Substitutions in a nanobody directed at a phage tail assembly chaperone

The nanobody covered a loop rich in small residues, the hydrophobic strands flanking it and a neighbouring, partly helical patch bearing basic side chains. This surface belonged to the target, phage tail assembly chaperone protein E (also called 41 or 14) from Pseudomonadaceae. Nothing was measured in a laboratory, and every structure and outcome was computed.

Target sequence: MLQDELTITLSKPITIGAGDAALVYEKLELREPTAGELEKASRADTSVGVAINLIQMIAKIPRAAAEKIGQRDLARANEFFGAFTSGQSAAEAGQS

Starting nanobody sequence: QVQLQESGGGLVQAGGSLRLSCAASGRTLSNDIMGWFRQAPGKEREFVAAINWSGSVTNYADSVKGRFTISRDNAKNTVYLQMNSLKPEDTAVYYCAAEDVSNDPGSTRYWGQGTQVTVSS

The two are predicted to dock like this:
């Protein structure tokens, strides 16, 4: 299914590294998390920390970059990840 | 501890090509930005090229874009700089660098010993 992936173009590119050698991350390439990735991400102390962990593992970016994601872009990532769990919503479970 | 060893420098005529190598030892570079810098006599060390651990993100100084290509071979723990269409102004000591970005902004940069590149006109 080609529709299980999302590329988010960051509203503010993220710069990591010092000076002229710095690298700029302009997008996040996301896919459905595995159960193992969800378990590892869920070890964070906060719900925002869970999201940062997922993005770090899935988009394959350094944690320092994942921590600099702006709130608007983080919300888009969370909406994407939430769509996979919305199939287990109370409405869908009641329908089945 | 990481140790970086450059090789591949030398004398080449303008328009020619060289490939520099940087072998790393001491640790895996999975959290490093690898890069090349250069320093000509009487000038400050300047950035040339950088690459992340996956090779998916690169950066080049404007003066070398289109002529130089940075790459890496993670199985050999080695970074390369392919230098084409060399000009006399590319003459410099070229340094390999590793920047550990695990704790950005507190990152640490490690340097090799340098390799001389001389481009004759």
């Amino acid at each position: 299914m080609l529709q299980d992936e999302l590329t988010i173009t960051l509203s503010k590119p993220i710069t990591i590294g010092a000076g002229d050698a710095a690298l700029v991350y302009e997008k996040l390439e996301l896919r459905e998390p595995t159960a193992g990735e969800l378990e590892k991400a869920s070890r964070a102390d906060t719900s925002v920390g869970v999201a940062i962990n997922l993005i770090q593992m899935i988009a394959k970016i350094p944690r320092a970059a994942a921590e600099k994601i702006g709130q608007r872009d983080l919300a888009r990532a969370n909406e994407f990840f939430g769509a996979f769990t919305s199939g287990q919503s109370a409405a869908e479970a009641g329908q089945s | 501890q990481v140790q970086l060893q450059e090789s591949g420098g030398g004398l080449v005529q303008a328009g020619g090509s060289l490939r520099l190598s940087c072998a790393a030892s001491g640790r895996t570079l999975s959290n490093d930005i690898m890069g090349w810098f250069r320093q000509a006599p009487g000038k400050e060390r300047e950035f040339v090229a950088a690459i992340n651990w996956s090779g998916s993100v690169t950066n080049y100084a404007d003066s070398v874009k289109g002529r130089f290509t940075i790459s890496r071979d993670n199985a050999k723990n080695t970074v390369y700089l392919q230098m084409n269409s060399l000009k006399p102004e590319d003459t410099a000591v070229y340094y390999c660098a590793a920047e550990d970005v695990s704790n950005d902004p507190g990152s640490t940069r490690y340097w090799g010993q340098g390799t001389q590149v001389t481009v004759s006109s």

Residues are numbered sequentially along each chain rather than by an antibody scheme, and belong to the nanobody unless assigned to the target. Initially, Phe37, Phe47 and Ala50 surrounded target Ala21, while Asn59, Glu99 and Arg109 hydrogen-bonded to the backbone of the same loop. Each candidate was made from, and compared with, the best design so far, termed the parent sequence.

(1) With tyrosine in place of Asn52 and glutamine in place of Asn59, both in CDR2, recognition of the target was predicted to deteriorate sharply. Asn52 had rested against target Leu23, and Asn59 had hydrogen-bonded to the backbone of target Asp20 and Ala22. The candidate could not be placed reliably on the target, perhaps because the ring crowded the strand or the longer amide overshot its partners.

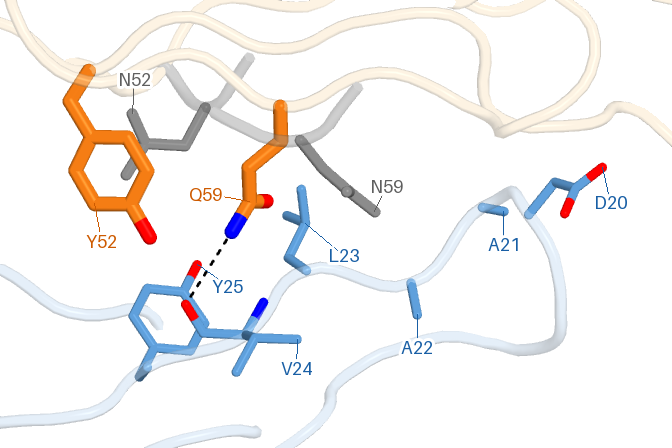
Tyr52 and Gln59 near target residues Asp20 to Tyr25, with old side chains gray, new ones orange and target residues blue. Each close-up shows one of several predicted models, with close polar atoms joined by dashes; the text goes by what most predictions agree on, which may be fewer bonds.

(2) With aspartate in place of Ala50, serine in place of Thr58 and lysine in place of Arg109, binding was expected to be severely compromised. Ala50 had touched target Ala21, Thr58 had grazed target Leu23, and Arg109 had bonded to the backbone of target Ala18. No dependable complex emerged. Burying a charge beside the target's methyl group was one plausible cost.

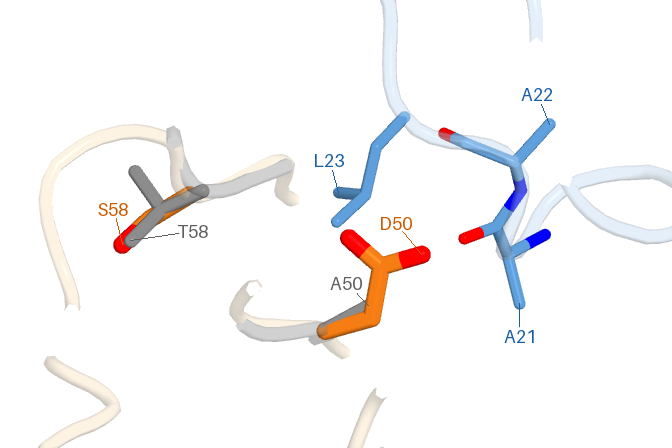
Asp50 and Ser58, overlaid on the parent's pose, near target Ala21, Ala22 and Leu23.

(3) For the candidate with leucine in place of Ala50 and alanine in place of Val57, the predicted strength of binding shrank. These CDR2 positions had met target Ala21 and target Leu23 and Tyr25, respectively. The new arrangement was uncertain, so crowding at the first could not be distinguished from looser packing at the second.

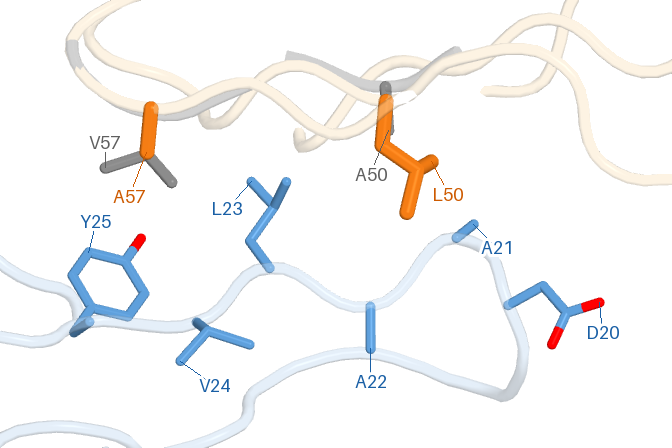
Leu50 and Ala57, overlaid on the parent's pose, near target residues Asp20 to Tyr25.

(4) Threonine in place of Ile33, proline in place of Asn52 and asparagine in place of Thr58 rendered the nanobody far less potent in modelled binding. Ile33, in CDR1, had lain against target Ile16 and Leu23, and the other two had also reached that leucine. The new contacts were unresolved, but threonine offered less hydrophobic surface, and proline may have distorted CDR2.

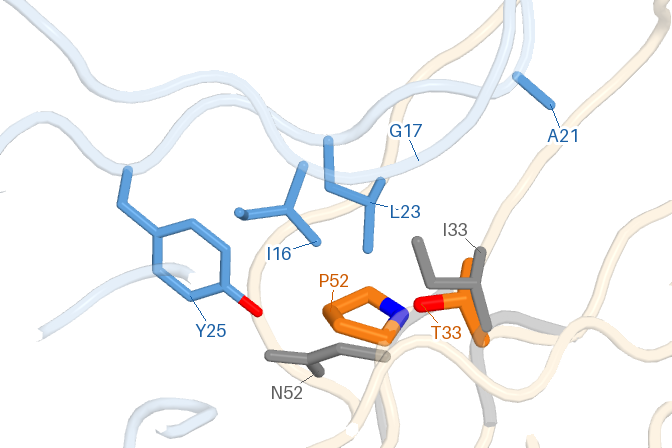
Thr33 and Pro52, overlaid on the parent's pose, near target Ile16, Leu23 and Tyr25.

(5) Given tryptophan in place of Ile33 and phenylalanine in place of Val101, recognition was expected to deteriorate. Both original side chains had pressed against target Ile16. The candidate had no trustworthy placement, suggesting that hydrophobicity alone did not suffice and that the rings fitted poorly.

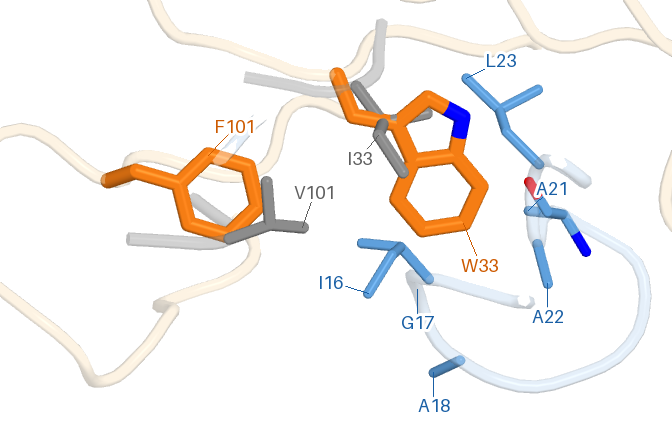
Trp33 and Phe101, overlaid on the parent's pose, near target Ile16, Gly17 and Leu23.

(6) If tryptophan stood in place of Asn52 and phenylalanine in place of Arg109, the prediction was that binding would be badly compromised. The parent's contacts with target Leu23 and Ala18 gave way to an ill-defined complex. Tryptophan may have been too bulky, and a phenyl ring could not reproduce arginine's hydrogen bond.

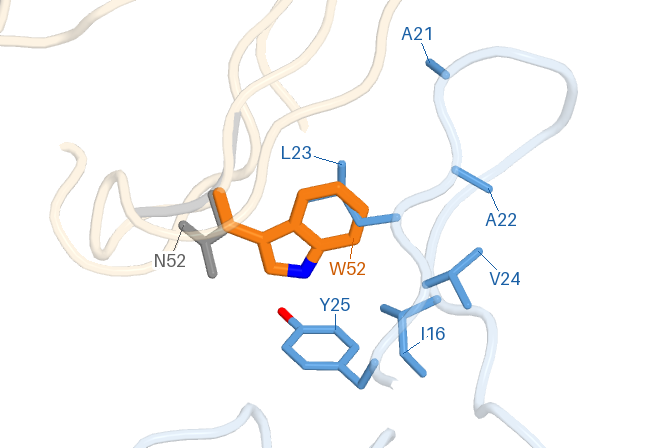
Trp52, overlaid on the parent's pose, near target Ile16, Leu23 and Tyr25.

(7) For the candidate with aspartate in place of Asn52 and alanine in place of Val57, computed binding strength grew. Asp52 retained target Leu23, reached target Tyr25 and Pro62, and hydrogen-bonded to the tyrosine, whose hydroxyl is a natural partner for a carboxylate. Ala57 kept both of valine's partners. The gains apparently outweighed lost contacts from Phe37, Trp53 and Val101 to target Ala21, Lys60 and Ile16, respectively. This candidate became the parent sequence.

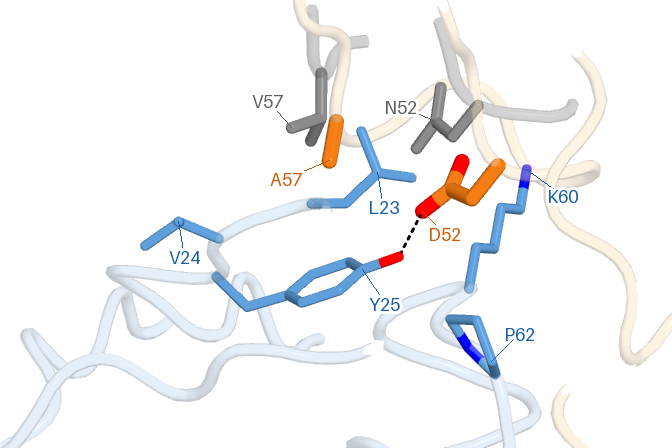
Asp52 and Ala57 near target Leu23, Tyr25, Lys60 and Pro62.

(8) Arginine in place of Ala57 and alanine in place of Val101 left the nanobody less potent in predicted binding. Arg57 kept target Leu23 and Tyr25 and added a hydrogen bond to the backbone of target Val24. Position 101 shifted from target Ala64 to Ile16, and Asn31 gained packing against target Arg63. However, Asp52 lost target Leu23, possibly because the long arginine displaced CDR2.

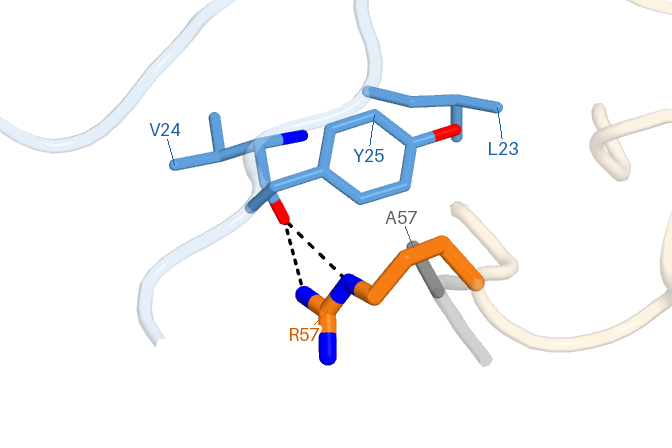
Arg57 beside target Leu23, Val24 and Tyr25.

(9) With glycine in place of Ser30 and lysine in place of Ala50, recognition was predicted to deteriorate greatly. Ser30, in CDR1, had made no consistent contact, whereas Ala50 had adjoined target Ala21. Although the complex was unresolved, a long, charged side chain in that nonpolar space seemed the likelier cause.

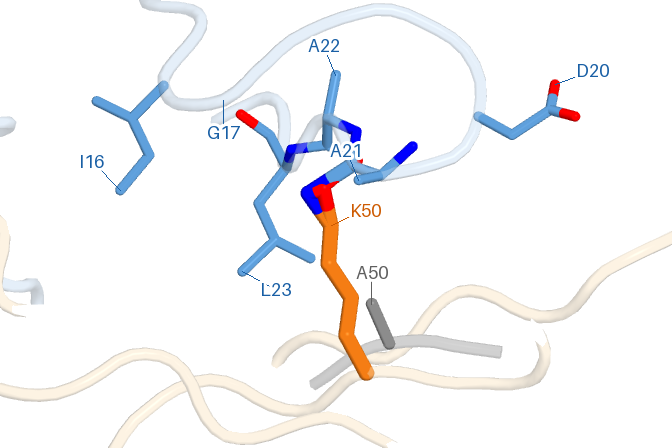
Lys50 near target Ile16, Ala21 and Leu23.

(10) With phenylalanine in place of Ala57, serine in place of Asp104 and tyrosine in place of Arg109, binding was expected to be heavily compromised. In CDR3, Asp104 had touched target Ile16, bonded to the backbone of target Gly17 and formed a salt bridge with target Lys68. No reliable arrangement remained. Losing that charge, disturbing the bond to target Ala18 and adding bulk beside target Tyr25 could each have contributed.

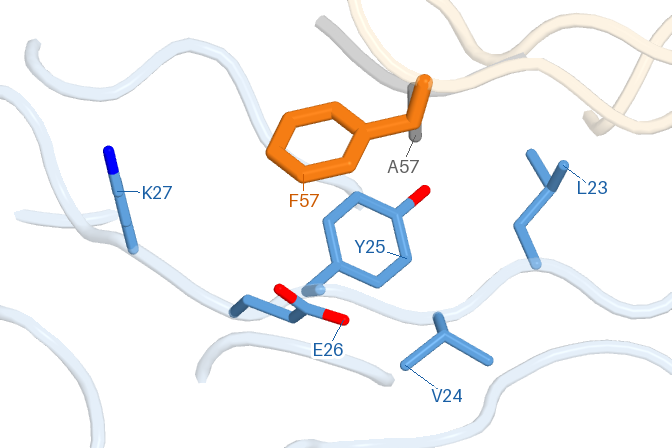
Phe57 beside target residues Leu23 to Lys27.

(11) For the candidate with isoleucine in place of Asp52 and serine in place of Asp100, predicted binding strength shrank markedly. Asp100 had lacked a steady partner, while Asp52 had hydrogen-bonded to target Tyr25. Isoleucine's side chain could not make that bond, which may explain why no well-defined complex was found.

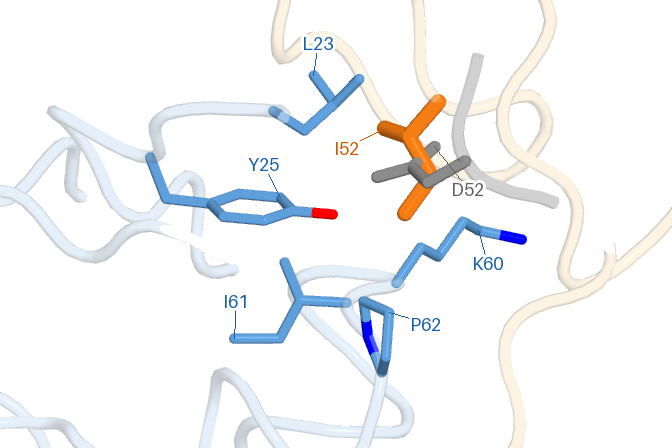
Ile52 near target Leu23, Tyr25 and Pro62.

(12) Tryptophan in place of Ala50 and asparagine in place of Asp52 made the nanobody much less potent in computed binding. Its position on the target became uncertain. The large indole probably left little room for target Ala21, while the return to asparagine may have sacrificed the bond to target Tyr25.

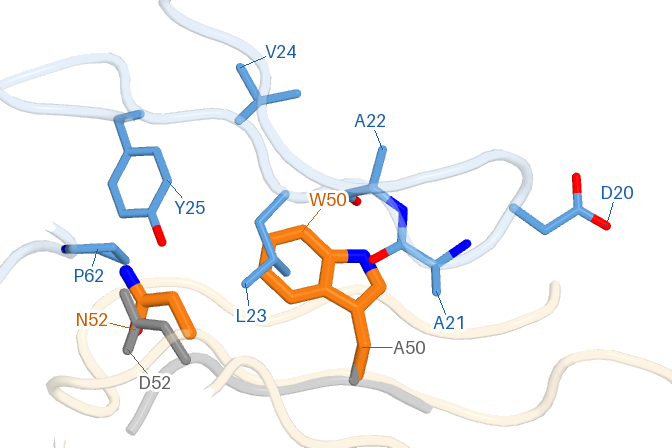
Trp50 and Asn52, overlaid on the parent's pose, near target Ala21, Tyr25 and Pro62.

(13) Given aspartate in place of Asn31 and leucine in place of Ala57, recognition was expected to deteriorate. Asn31, in CDR1, had hydrogen-bonded to the backbone of target Arg63, but Asp31 only brushed target Pro62 and Arg63. Leu57 preserved alanine's contacts, yet Asp52 lost its packing against target Leu23 and Pro62, again suggesting that bulk at position 57 disturbed its neighbour.

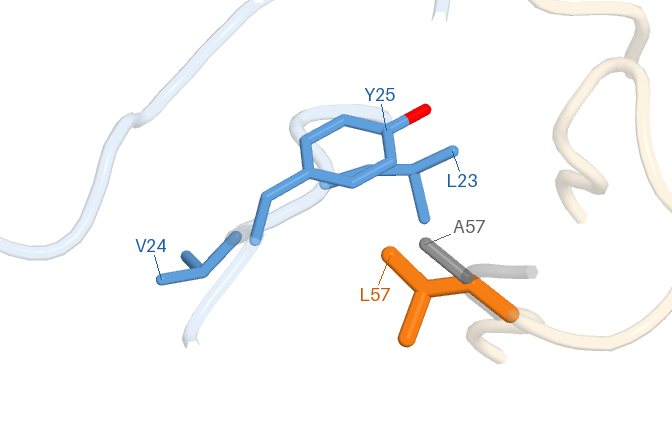
Leu57 beside target Leu23, Val24 and Tyr25.

(14) If tryptophan stood in place of Ala57 and methionine in place of Thr58, the prediction was that binding would be gravely compromised. Ala57 had fitted against target Leu23 and Tyr25, with Thr58 skimming the leucine. The new contacts could not be established, but two enlarged side chains may have held CDR2 off the strand.

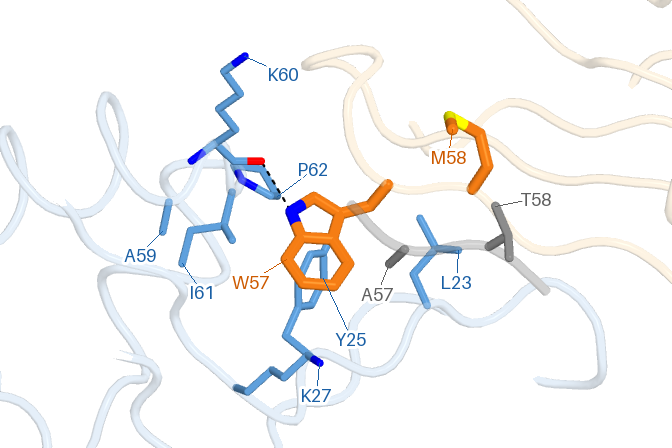
Trp57 and Met58 near target Leu23, Tyr25 and Ile61.

(15) For the candidate with aspartate in place of Asn31 and threonine in place of Ser56, modelled binding strength grew. Here Asp31 kept the backbone bond to target Arg63 and also packed against that residue. Ser56 had scarcely reached target Lys60, whereas Thr56 hydrogen-bonded to its backbone and nestled against target Tyr25 and Ile61, plausibly helped by its extra methyl group. Neither substitution was tested alone, and both entered the parent sequence.

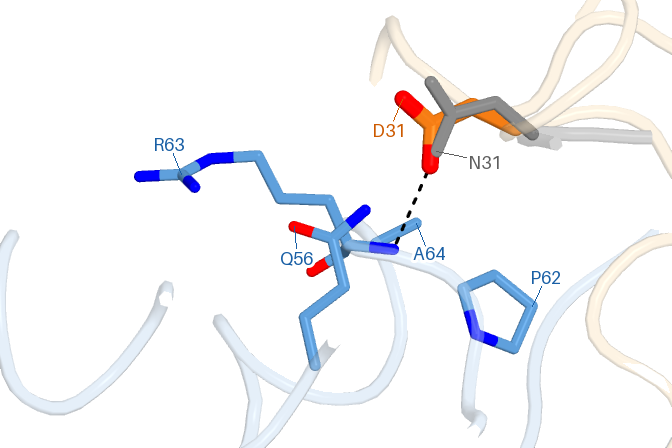
Asp31 near target Gln56, Pro62, Arg63 and Ala64.

(16) Arginine in place of Ile51, tyrosine in place of Trp53 and threonine in place of Ser107 rendered the nanobody more potent in predicted binding. In CDR2, position 51 still only grazed target Leu23 and position 53 still lacked a steady partner. Thr107, in CDR3, gained only a marginal contact with target Ala18. The contacts did not explain the improvement. All three substitutions were carried forward.

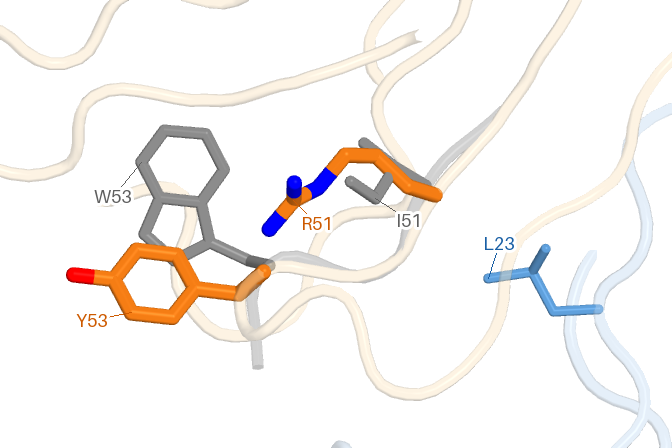
Arg51 and Tyr53 shown with target Leu23.

(17) With alanine in place of Ile33 and valine in place of Ala57, recognition was predicted to deteriorate. Ala33 lost target Ile16 and hardly reached target Leu23. Val57 added target Val24 and Val101 regained target Ile16, but Ala50 parted from target Ala21 and Thr56 from target Tyr25. The added contacts apparently could not repay the loss of existing hydrophobic packing.

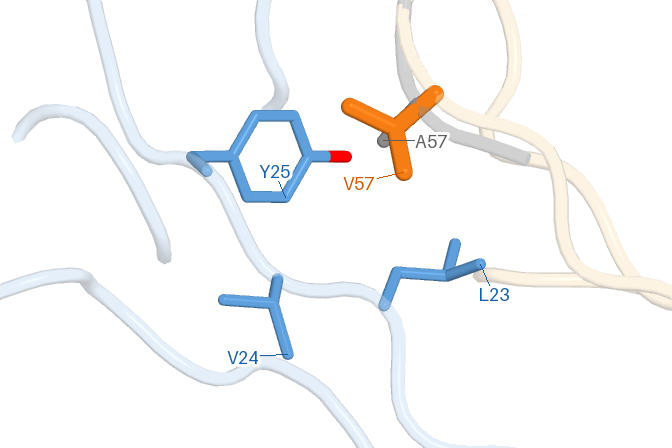
Val57 beside target Leu23, Val24 and Tyr25.

(18) With tryptophan in place of Ala57 and lysine in place of Arg109, binding was expected to be severely compromised. Trp57 left target Leu23 to lie along target Tyr25, Glu26 and Lys27, and Lys109, though still positive, lost the hydrogen bond to target Ala18. Asp31 lost its bond to target Arg63, and Thr56 its packing against target Tyr25 and Ile61. New contacts from Ser54 to the backbone of target Lys60 and from Val101 to target Ile16 suggested a shifted interface.

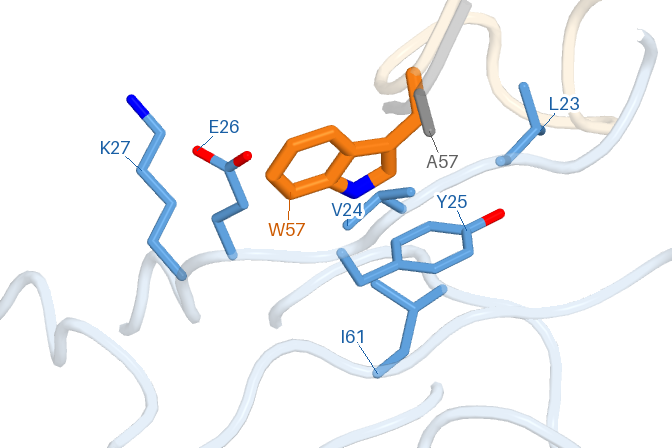
Trp57 near target residues Leu23 to Lys27 and Ile61.

Candidate 16 was the best design overall, with a confidently modelled interface and far better predicted binding than the starting nanobody. It carried the new residues Asp31, Arg51, Asp52, Tyr53, Thr56, Ala57 and Thr107.

Final sequence: QVQLQESGGGLVQAGGSLRLSCAASGRTLSDDIMGWFRQAPGKEREFVAARDYSGTATNYADSVKGRFTISRDNAKNTVYLQMNSLKPEDTAVYYCAAEDVSNDPGTTRYWGQGTQVTVSS

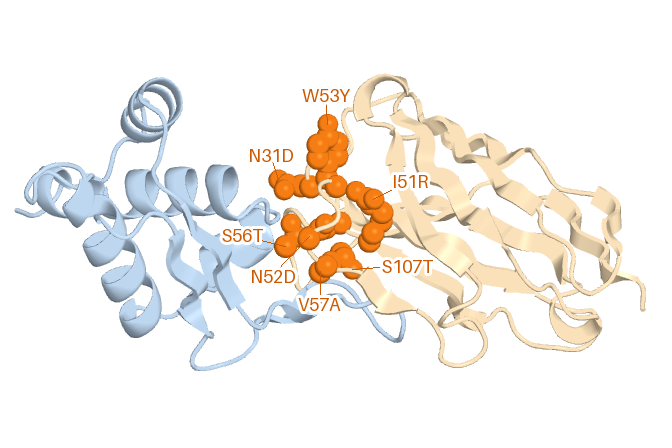
The final complex, with the target pale blue, the nanobody pale orange and side chains differing from the start as orange spheres.

The predictions favored a binder that held the target's loop by its backbone, through Asn59, Glu99, Asp104 and Arg109, with Asp104 also pairing with target Lys68. They favored Phe37, Phe47 and a small Ala50 around target Ala21, and the medium-sized aliphatic Ile33 against target Ile16 and Leu23. Around target Tyr25, the preferred side chains were compact: a hydrogen-bonding aspartate at 52, threonine at 56 and alanine at 57. Because substitutions always came in combination, individual preferences remained inferences. On that evidence, the changes to avoid were bulk or charge at 50, nonpolar or aromatic residues at 52, enlargement at 57, smaller or much larger residues at 33, and removal of the side chains that bonded to the loop.